Q: The target here is a tetratricopeptide repeat protein from Enterobacteriaceae, possibly one domain of it, and the binder is a 64-residue minibinder. Here are the two starting sequences.

Target sequence: CWTKGTRSVMLDTAVKDCTRAIELSEDTSGPLDSRAMVWFRLGRFEDALADLDAVLAAEPGQAASRFLRAVVLQQLRRDAEAASELKIARRITPSV

Starting binder sequence: MSEIERIRKKYLLELAEETVQRFKEIEEEYEASKNSGNTKDSEEELEEKIEKIYDDFEKIMAQL

Predicted starting complex, target first:
Amino acid sequence: CWTKGTRSVMLDTAVKDCTRAIELSEDTSGPLDSRAMVWFRLGRFEDALADLDAVLAAEPGQAASRFLRAVVLQQLRRDAEAASELKIARRITPSV
Amino acid sequence: MSEIERIRKKYLLELAEETVQRFKEIEEEYEASKNSGNTKDSEEELEEKIEKIYDDFEKIMAQL
């Protein structure tokens, strides 16, 4: 589903494909993260935040998802939460 | 906010997305290297790449 998300003209199809992947997967963290990035490209920051919250609830140590969440929070004018998220992400050692 | 600032913000948001994708790619490269059994040298390279990602992301956030 992510491959379609890299082309802006296919973003609505990418959302549908990622949603279908979420429905079919027992491990939904990958498709949720991909859908969040598609929502982010569409400027749909509240939708992106919801997907990122789900990813981080399952995998709190996903630093990449936390960086994206920090940007999303800043765009929603929740700057203090964004700054806190960025600090948390920096303290996470990737893949250790 | 001015039109110029809106365009700059859109550019910075795109750059932020690209930075997140680079981070994910670096993590995947590290996991693949770990499977090959030469992880200690890879950990030093990983830490340097990740430090640059953190610095890049902080710069982008400060400009947003």
């Amino acid at each position: 589903c992510w491959t379609k998300g890299t082309r802006s003209v296919m973003l609505d199809t990418a959302v549908k494909d990622c949603t279908r992947a979420i429905e079919l997967s027992e491990d939904t963290s990958g498709p949720l993260d991909s859908r969040a990035m598609v929502w982010f490209r569409l400027g749909r920051f509240e939708d992106a935040l919801a997907d990122l919250d789900a990813v981080l609830a399952a995998e709190p140590g996903q630093a990449a998802s936390r960086f994206l969440r920090a940007v999303v929070l800043q765009q929603l004018r929740r700057d203090a939460e964004a700054a806190s998220e960025l600090k948390i992400a920096r303290r996470i050692t990737p893949s250790v | 906010m001015s039109e110029i600032e809106r365009i700059r913000k859109k550019y910075l948001l795109e750059l932020a997305e690209e930075t997140v994708q680079r981070f994910k790619e670096i993590e995947e490269e590290y996991e693949a290297s770990k499977n090959s059994g030469n992880t200690k040298d890879s950990e030093e390279e990983l830490e340097e790449k990740i430090e640059k990602i953190y610095d890049d992301f902080e710069k982008i956030m400060a400009q947003l």

How does this starting design sit on the target?

A: It lays two helices across the target. A structure prediction model produced every structure and every binding outcome discussed here; none of it has been measured.

On the binder's first helix, Leu13 rests against target Phe40 and Gln75, Val20 against Met37, Ala64 and Leu68, and Phe23 against Ala63, Ala64 and Phe67. Glu17 pairs with target Arg41, and Lys24 with target Asp33. On the second helix, Ile50 meets target Pro94, Phe57 meets Phe67, Val71 and Leu86, and Met61 reaches Ala70, Val71, Gln74 and Leu86. Asp55 and Glu58 both form salt bridges with target Arg90. The pattern is a greasy centre with charged pairs around it.

Q: Binder Tyr54, on the second helix, touches target Phe67, Ala89 and Arg90, and its side chain hydrogen-bonds to the backbone of Ala89 and Ile92. What does Y54A do?

A: Predicted binding is essentially unchanged, so the starting design remains the parent sequence. Ala54 still touches Phe67 and Arg90 but gives up Ala89 and both hydrogen bonds. Those bonds apparently contribute little to the prediction.

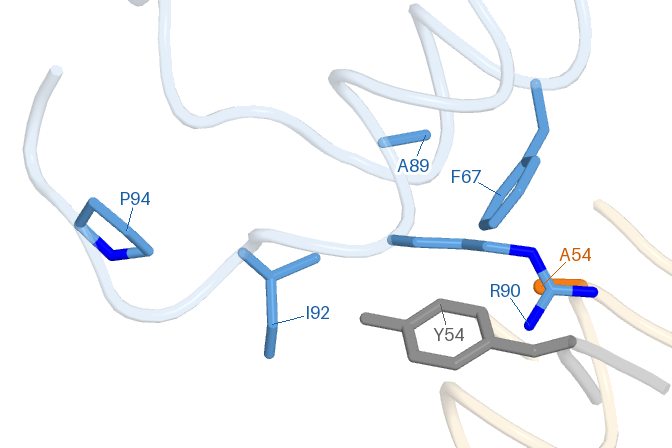
Close-up of Y54A, with the old side chain in gray, the new one in orange, and target residues Phe67, Ala89, Arg90, Ile92 and Pro94 in blue. Each close-up shows one of several predicted models, with close polar atoms joined by dashes; a bond that most other predictions lack is treated as absent in the text.

Q: Now two substitutions on the first helix, L13A/E27P. Leu13 lies on Phe40 and Gln75, while Glu27 has no lasting contact with the target. What happens?

A: Predicted binding is greatly reduced, and the parent sequence stays as it was. The model no longer places either residue reliably against the target, so there are no new contacts to compare. Proline disrupts the middle of a helix, and alanine is much smaller than leucine; either could plausibly be responsible, and this variant cannot separate them.

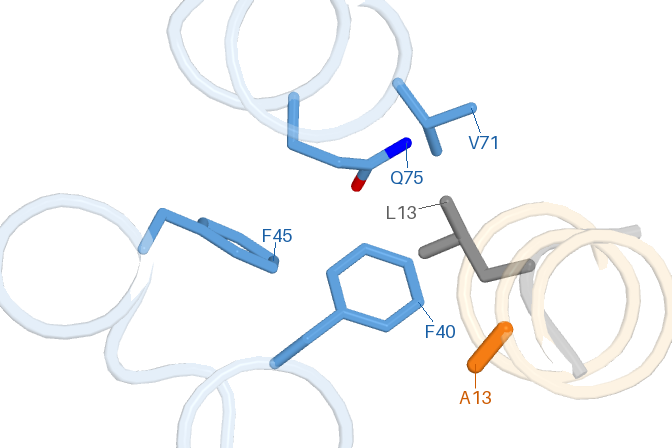
Close-up of L13A, with target residues Phe40, Phe45, Val71 and Gln75.

Q: What about E17G/I50L? Glu17 touches Met37 and Phe40 and bridges to Arg41; Ile50 sits on Pro94.

A: The modelled interface improves, and this variant becomes the parent sequence. Gly17 has almost no contact left and the salt bridge is gone, while Leu50 keeps Pro94. Elsewhere, Val20 gains Phe67 and Phe23 gains Thr93, but Gln21 loses Trp2 and Tyr54 loses its two hydrogen bonds. Glu17's charge pair is evidently dispensable in this combination, though the contacts do not show which substitution helps.

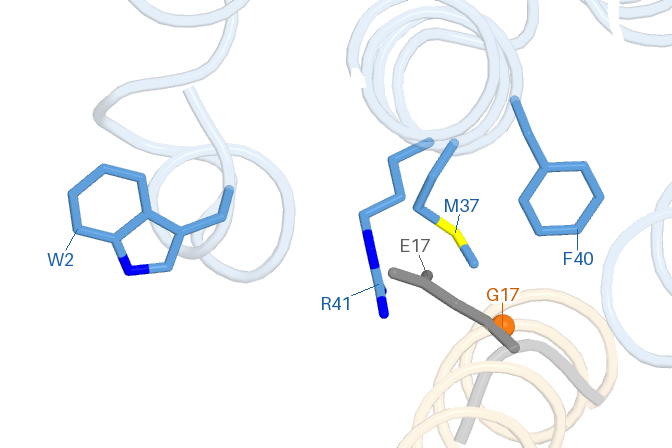
Close-up of E17G, with target residues Trp2, Met37, Phe40 and Arg41.

Q: From that parent sequence, consider F23N/E47S. Phe23 now covers Ala63, Ala64, Phe67 and Thr93, and Glu47, on the second helix, touches Pro94 and Ser95.

A: Predicted binding is reduced, so the variant is not carried forward. Asn23 keeps only Ala64, and Ser47 loses its hold on the target. A likely reason is that polar asparagine suits this largely nonpolar patch poorly, although the change at 47 may share the blame.

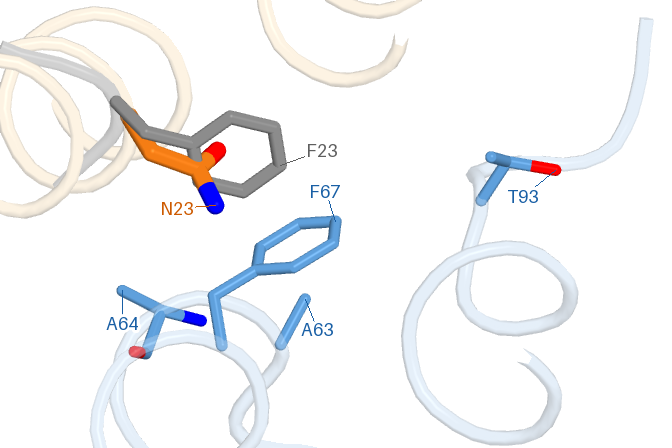
Close-up of F23N, with target residues Ala63, Ala64, Phe67 and Thr93.

Q: Does more bulk help, as in V20W/E51Y? Val20 touches Met37, Ala64, Phe67 and Leu68; Glu51 only grazes Ser95.

A: The modelled interface deteriorates, and the parent sequence stands. Trp20 gains Asp33 and a side-chain hydrogen bond to the backbone of Ala64, but loses Phe67. Tyr51 gains Val96 and a hydrogen bond to the backbone of Pro94. Meanwhile Phe23 loses Thr93 and Phe57 loses Leu86. Tryptophan may simply be too large for valine's place, but the pair leaves that open.

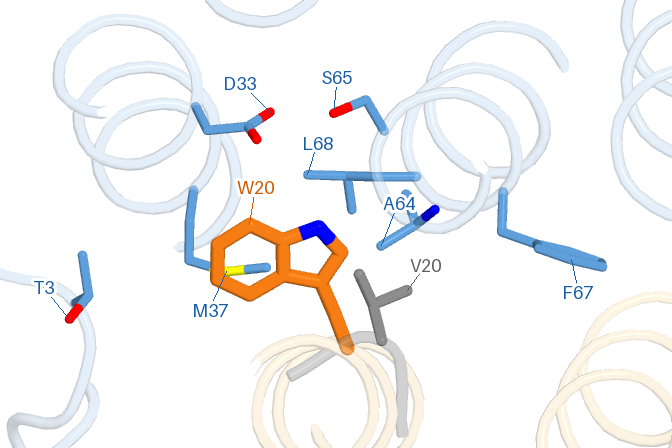
Close-up of V20W, with target residues Thr3, Asp33, Met37, Ala64, Ser65, Phe67 and Leu68.

Q: Then E51D/F57T, both on the second helix. Phe57 lies against Phe67, Val71 and Leu86.

A: Predicted binding is reduced; the parent sequence is kept. Thr57 holds only Phe67, while Asp51 remains a marginal neighbour of Thr93 and Ser95. Glu27 picks up contacts with Ala63 and Ala64, without rescuing the result. Threonine is smaller and more polar than phenylalanine, which probably leaves this greasy patch less well covered.

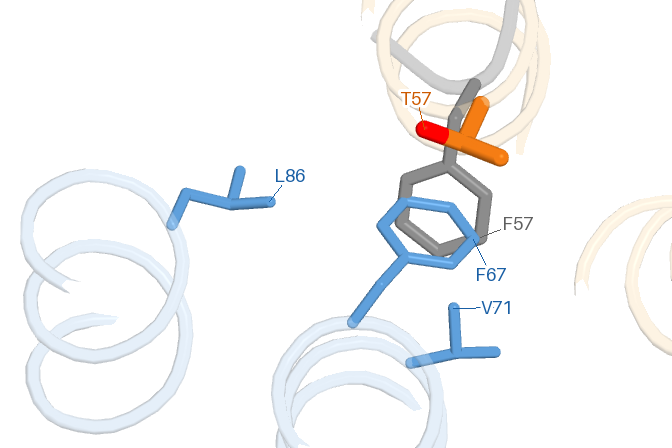
Close-up of F57T, with target residues Phe67, Val71 and Leu86.

Q: How does E18L/Y30F fare? Glu18 is at the edge of Arg41, and Tyr30, further along the same helix, touches Pro94.

A: It lowers predicted binding and is set aside. Neither new side chain keeps a steady contact. Leu50 also trades Pro94 for Thr93, and Phe57 loses Leu86. Phe30 differs from tyrosine only by lacking the hydroxyl, so that polar group may matter, but E18L came with it.

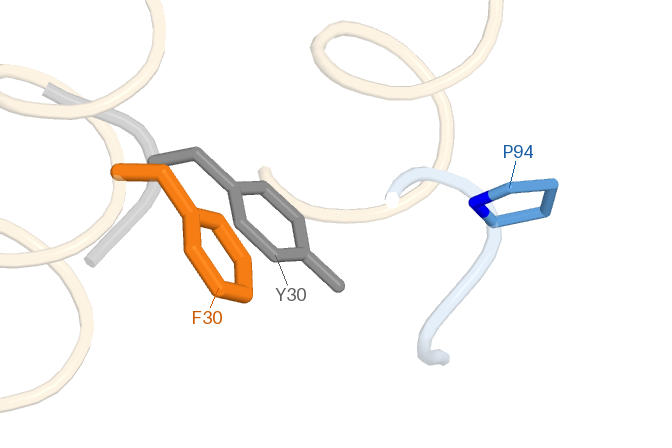
Close-up of Y30F, with target residue Pro94.

Q: What if positive charge is added, with L13R/E18K?

A: Predicted binding is greatly reduced, leaving the parent sequence in place. Arg13 keeps Phe40 and reaches Phe45 but loses Gln75; Lys18 has no steady contact. Lys9 loses its hydrogen bond to Gln75, Val20 loses Phe67 and Tyr30 loses Pro94. A charged side chain is probably a poor match for Leu13's nonpolar surroundings, and Lys18 adds positive charge near Arg41.

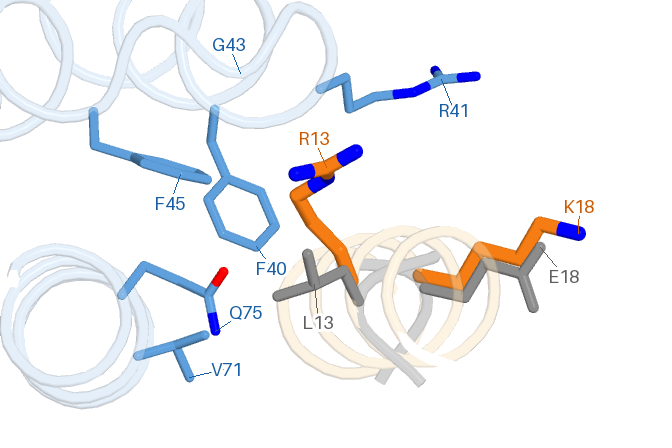
Close-up of L13R/E18K, with target residues Phe40, Arg41, Gly43, Phe45, Val71 and Gln75.

Q: K9S/L64I changes both ends of the binder. Lys9 hydrogen-bonds to Gln75, and Leu64, the last residue, skims Val71, Gln74 and Gln75. Is that tolerated?

A: No, predicted binding drops sharply, and the parent sequence is retained. Ser9 is too short to keep a steady contact, whereas Ile64 touches Gln74 more firmly. Glu58 even gains a salt bridge with Arg90. Losing lysine's long, charged side chain is a plausible cause, but the contacts do not account for so large a fall.

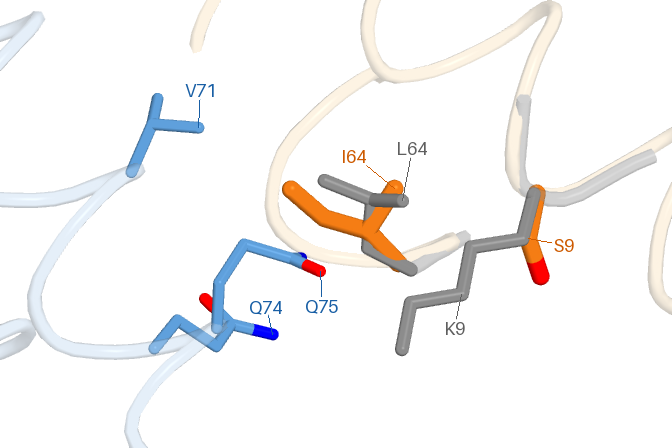
Close-up of L64I/K9S, with target residues Val71, Gln74 and Gln75.

Q: And Y30L/L64V?

A: The modelled interface deteriorates badly, so nothing changes in the parent sequence. Leu30 loses Pro94, as does Leu50, and Val20 loses Phe67. Val64 settles on Gln74. Leucine lacks tyrosine's ring and hydroxyl, which may explain the lost contact at 30, but the effects of the two substitutions remain tangled.

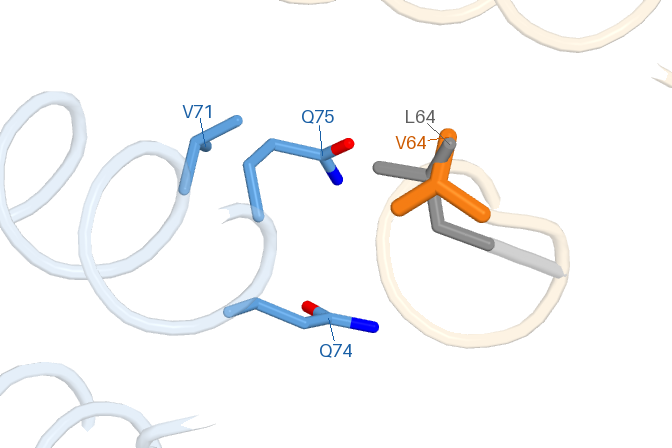
Close-up of L64V, with target residues Val71, Gln74 and Gln75.

Q: Position 18 has only been changed in company so far. What does E18W do alone?

A: Predicted binding is reduced, and the variant is dropped. Trp18 makes no steady contact, and both Tyr30 and Leu50 lose Pro94. Swapping a negative side chain near Arg41 for a bulky neutral one is a likely problem, even though Glu18 itself scarcely touches the target.

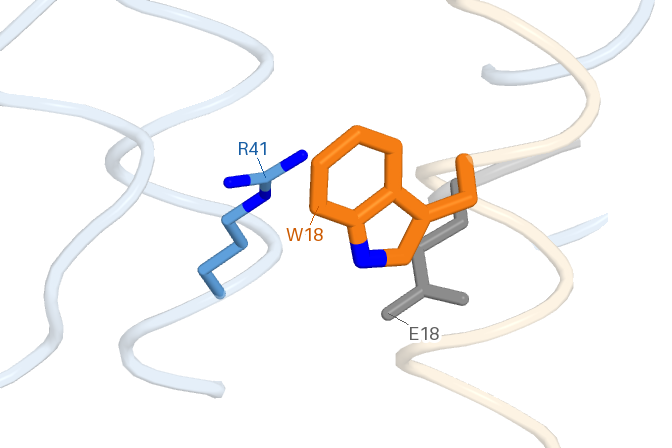
Close-up of E18W, with target residue Arg41.

Q: Perhaps aromatic residues suit both positions in L13F/Y30W?

A: Predicted binding falls heavily, and the parent sequence holds. Phe13 swaps Gln75 for Phe45 while keeping Phe40, and Trp30 loses Pro94. Lys9 also loses Gln75. Phe13 is still nonpolar, so greasiness alone seems insufficient; size may matter at either position.

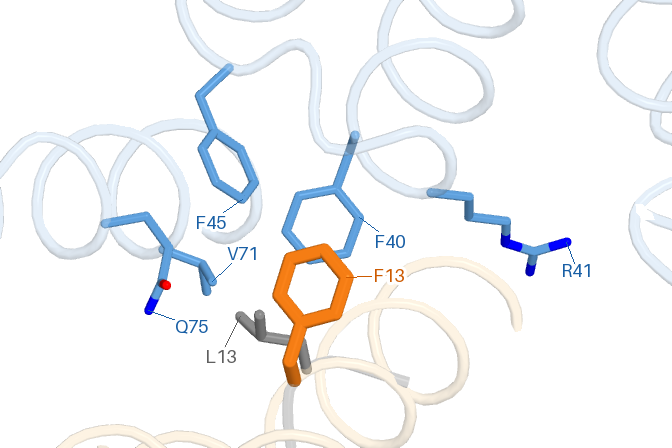
Close-up of L13F, with target residues Phe40, Arg41, Phe45, Val71 and Gln75.

Q: Returning to Tyr54, which now touches Phe67 and Arg90, what does Y54L do?

A: The modelled interface improves, making this the new parent sequence. Leu54 keeps both neighbours and adds Thr93, while Glu58 gains a salt bridge with Arg90. A nonpolar side chain of moderate size seems to fit beside Phe67, with no need for tyrosine's hydroxyl.

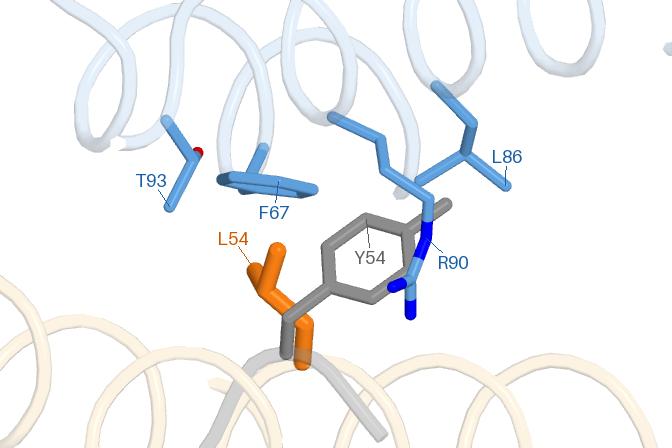
Close-up of Y54L, with target residues Phe67, Leu86, Arg90 and Thr93.

Q: On that background, what of F23L/E58L?

A: Predicted binding is greatly reduced, and the substitutions are not kept. Leu23 retains Ala64 and Phe67 but loses Ala63 and Thr93. Leu58 still touches Arg90, without the salt bridge, and Asp55 loses its own bridge to that arginine. Losing negative charge beside Arg90 is a likely contributor, alongside the smaller side chain at 23.

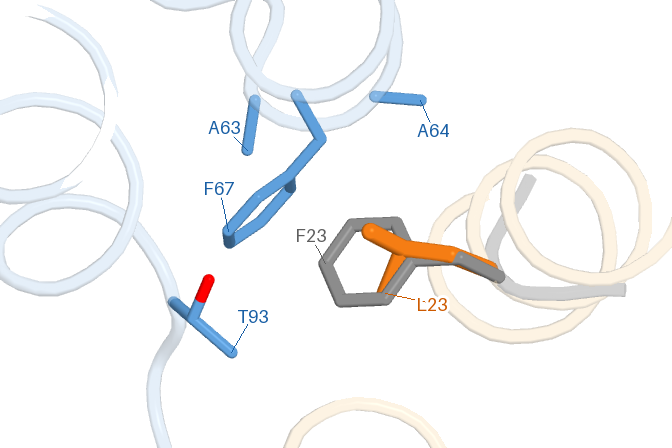
Close-up of F23L, with target residues Ala63, Ala64, Phe67 and Thr93.

Q: Now E51Y by itself, where Glu51 has no steady contact?

A: Predicted binding is about the same, so the parent sequence is unaltered. Tyr51 touches Thr93 and Ser95 and hydrogen-bonds to the backbone of Thr93; Glu47 gains a hydrogen bond to the backbone of Val96. These extra contacts bring no predicted benefit, for reasons the model's contacts do not reveal.

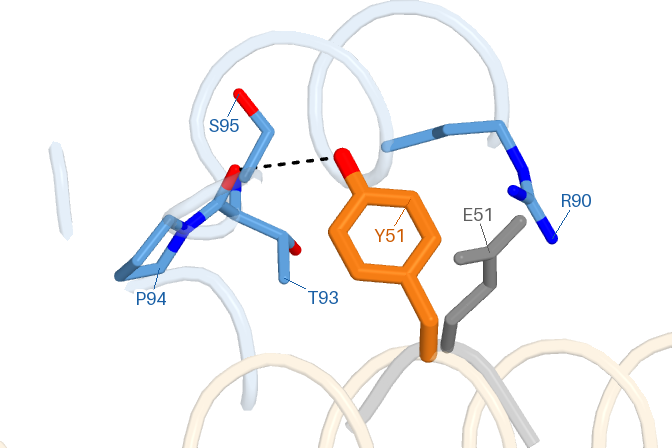
Close-up of E51Y, with target residues Arg90, Thr93, Pro94 and Ser95.

Q: What about K24I/L54I? Lys24 bridges to Asp33 and touches Ala64.

A: Predicted binding is reduced, and the parent sequence remains. Ile54 keeps all of Leu54's contacts. Ile24 touches Trp2 and Ala64 but cannot pair with Asp33, and that lost charge pair is the likelier cause, though not an isolated one.

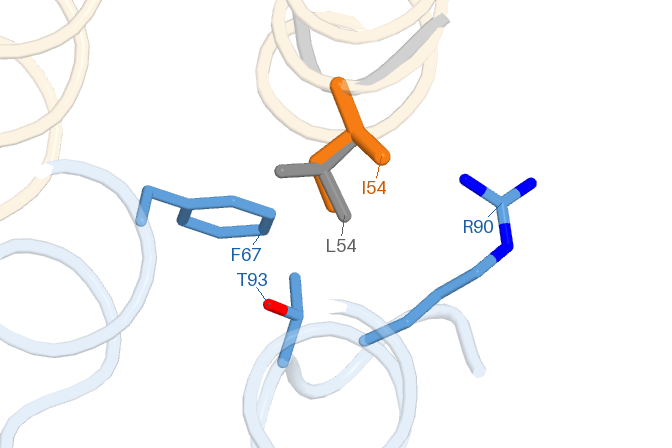
Close-up of L54I, with target residues Phe67, Arg90 and Thr93.

Q: And E51M/L54A?

A: This pair improves predicted binding and becomes the parent sequence. Met51 gains Ser95; Ala54 keeps Phe67 and Arg90 but gives up Thr93, and Phe57 loses Leu86. An uncharged, flexible side chain may suit position 51, but the gain belongs to the pair.

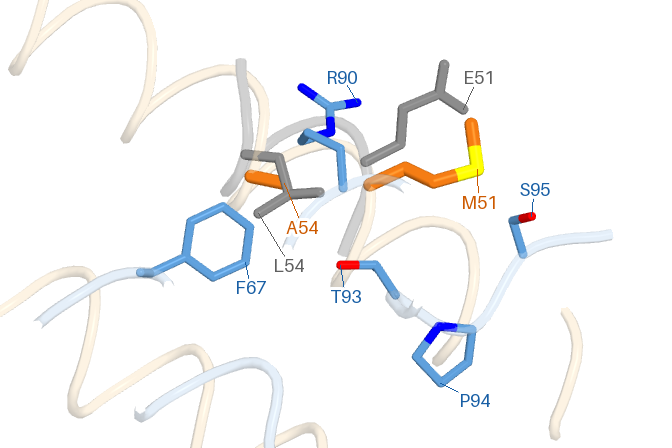
Close-up of L54A/E51M, with target residues Phe67, Arg90, Thr93, Pro94 and Ser95.

Q: Finally, E47V? Glu47 lies along Pro94, Ser95 and Val96.

A: Predicted binding is unchanged, and the parent sequence is kept. Val47 touches the same three residues, and Phe57 regains Leu86. The negative charge at 47 therefore seems unnecessary to the prediction.

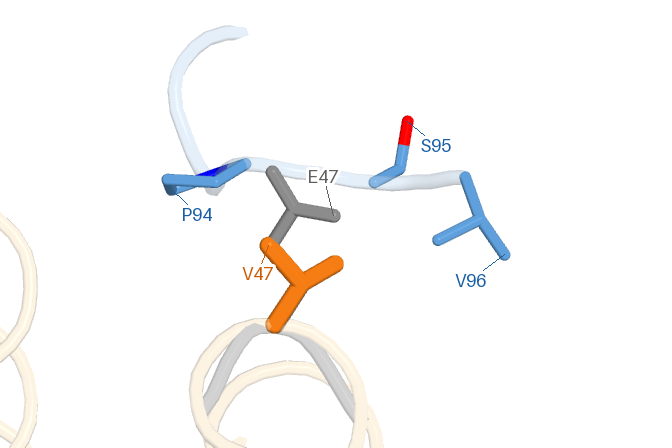
Close-up of E47V, with target residues Pro94, Ser95 and Val96.

Q: Which design stands as the best overall?

A: The one carrying E17G/I50L/E51M/Y54A, whose predicted binding is far better than the starting design's.

Final binder sequence: MSEIERIRKKYLLELAGETVQRFKEIEEEYEASKNSGNTKDSEEELEEKLMKIADDFEKIMAQL

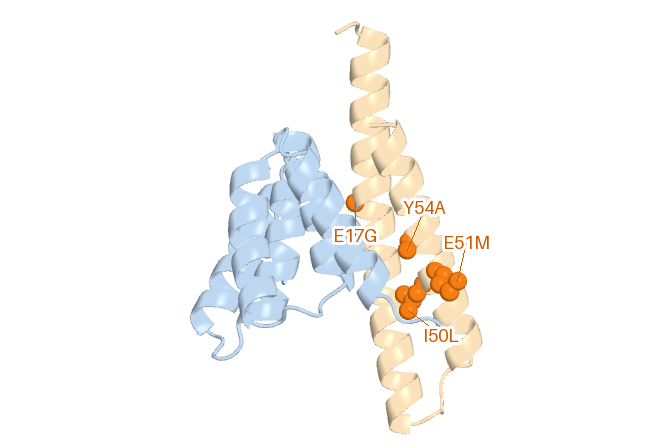
The whole final complex, with the target in pale blue, the binder in pale orange, and the side chains that differ from the start as orange spheres.

Q: So what does this target want from a binder?

A: The predictions favor a nonpolar core with charges placed around it. Leucine is the best choice seen at 13: alanine, arginine and phenylalanine all accompany large losses, though always with a second substitution. Valine at 20 and phenylalanine at 23 and 57 cover the patch around Ala64, Phe67 and Val71, and every replacement tried there comes with a poorer prediction, again in pairs.

Around that core, Lys24 answers Asp33, while Asp55 and Glu58 answer Arg90; the predictions favor keeping those charges. Lys9 is worth keeping for Gln75, and Tyr30 for Pro94, with the same caution about paired changes. Glu18 has firmer support, since tryptophan alone reduces predicted binding there.

Other positions are more forgiving. Position 54 accepts a small or medium nonpolar residue, position 47 accepts valine as readily as glutamate, and tyrosine at 51 is neutral on its own. Glycine at 17, leucine at 50 and methionine at 51 all belong to improved combinations, but their separate contributions are unknown.

What the predictions advise against is a polar or charged residue in the greasy centre, the loss of charges facing Asp33 or Arg90, and proline within the first helix. They also caution against counting contacts: several variants gain some and still fare worse.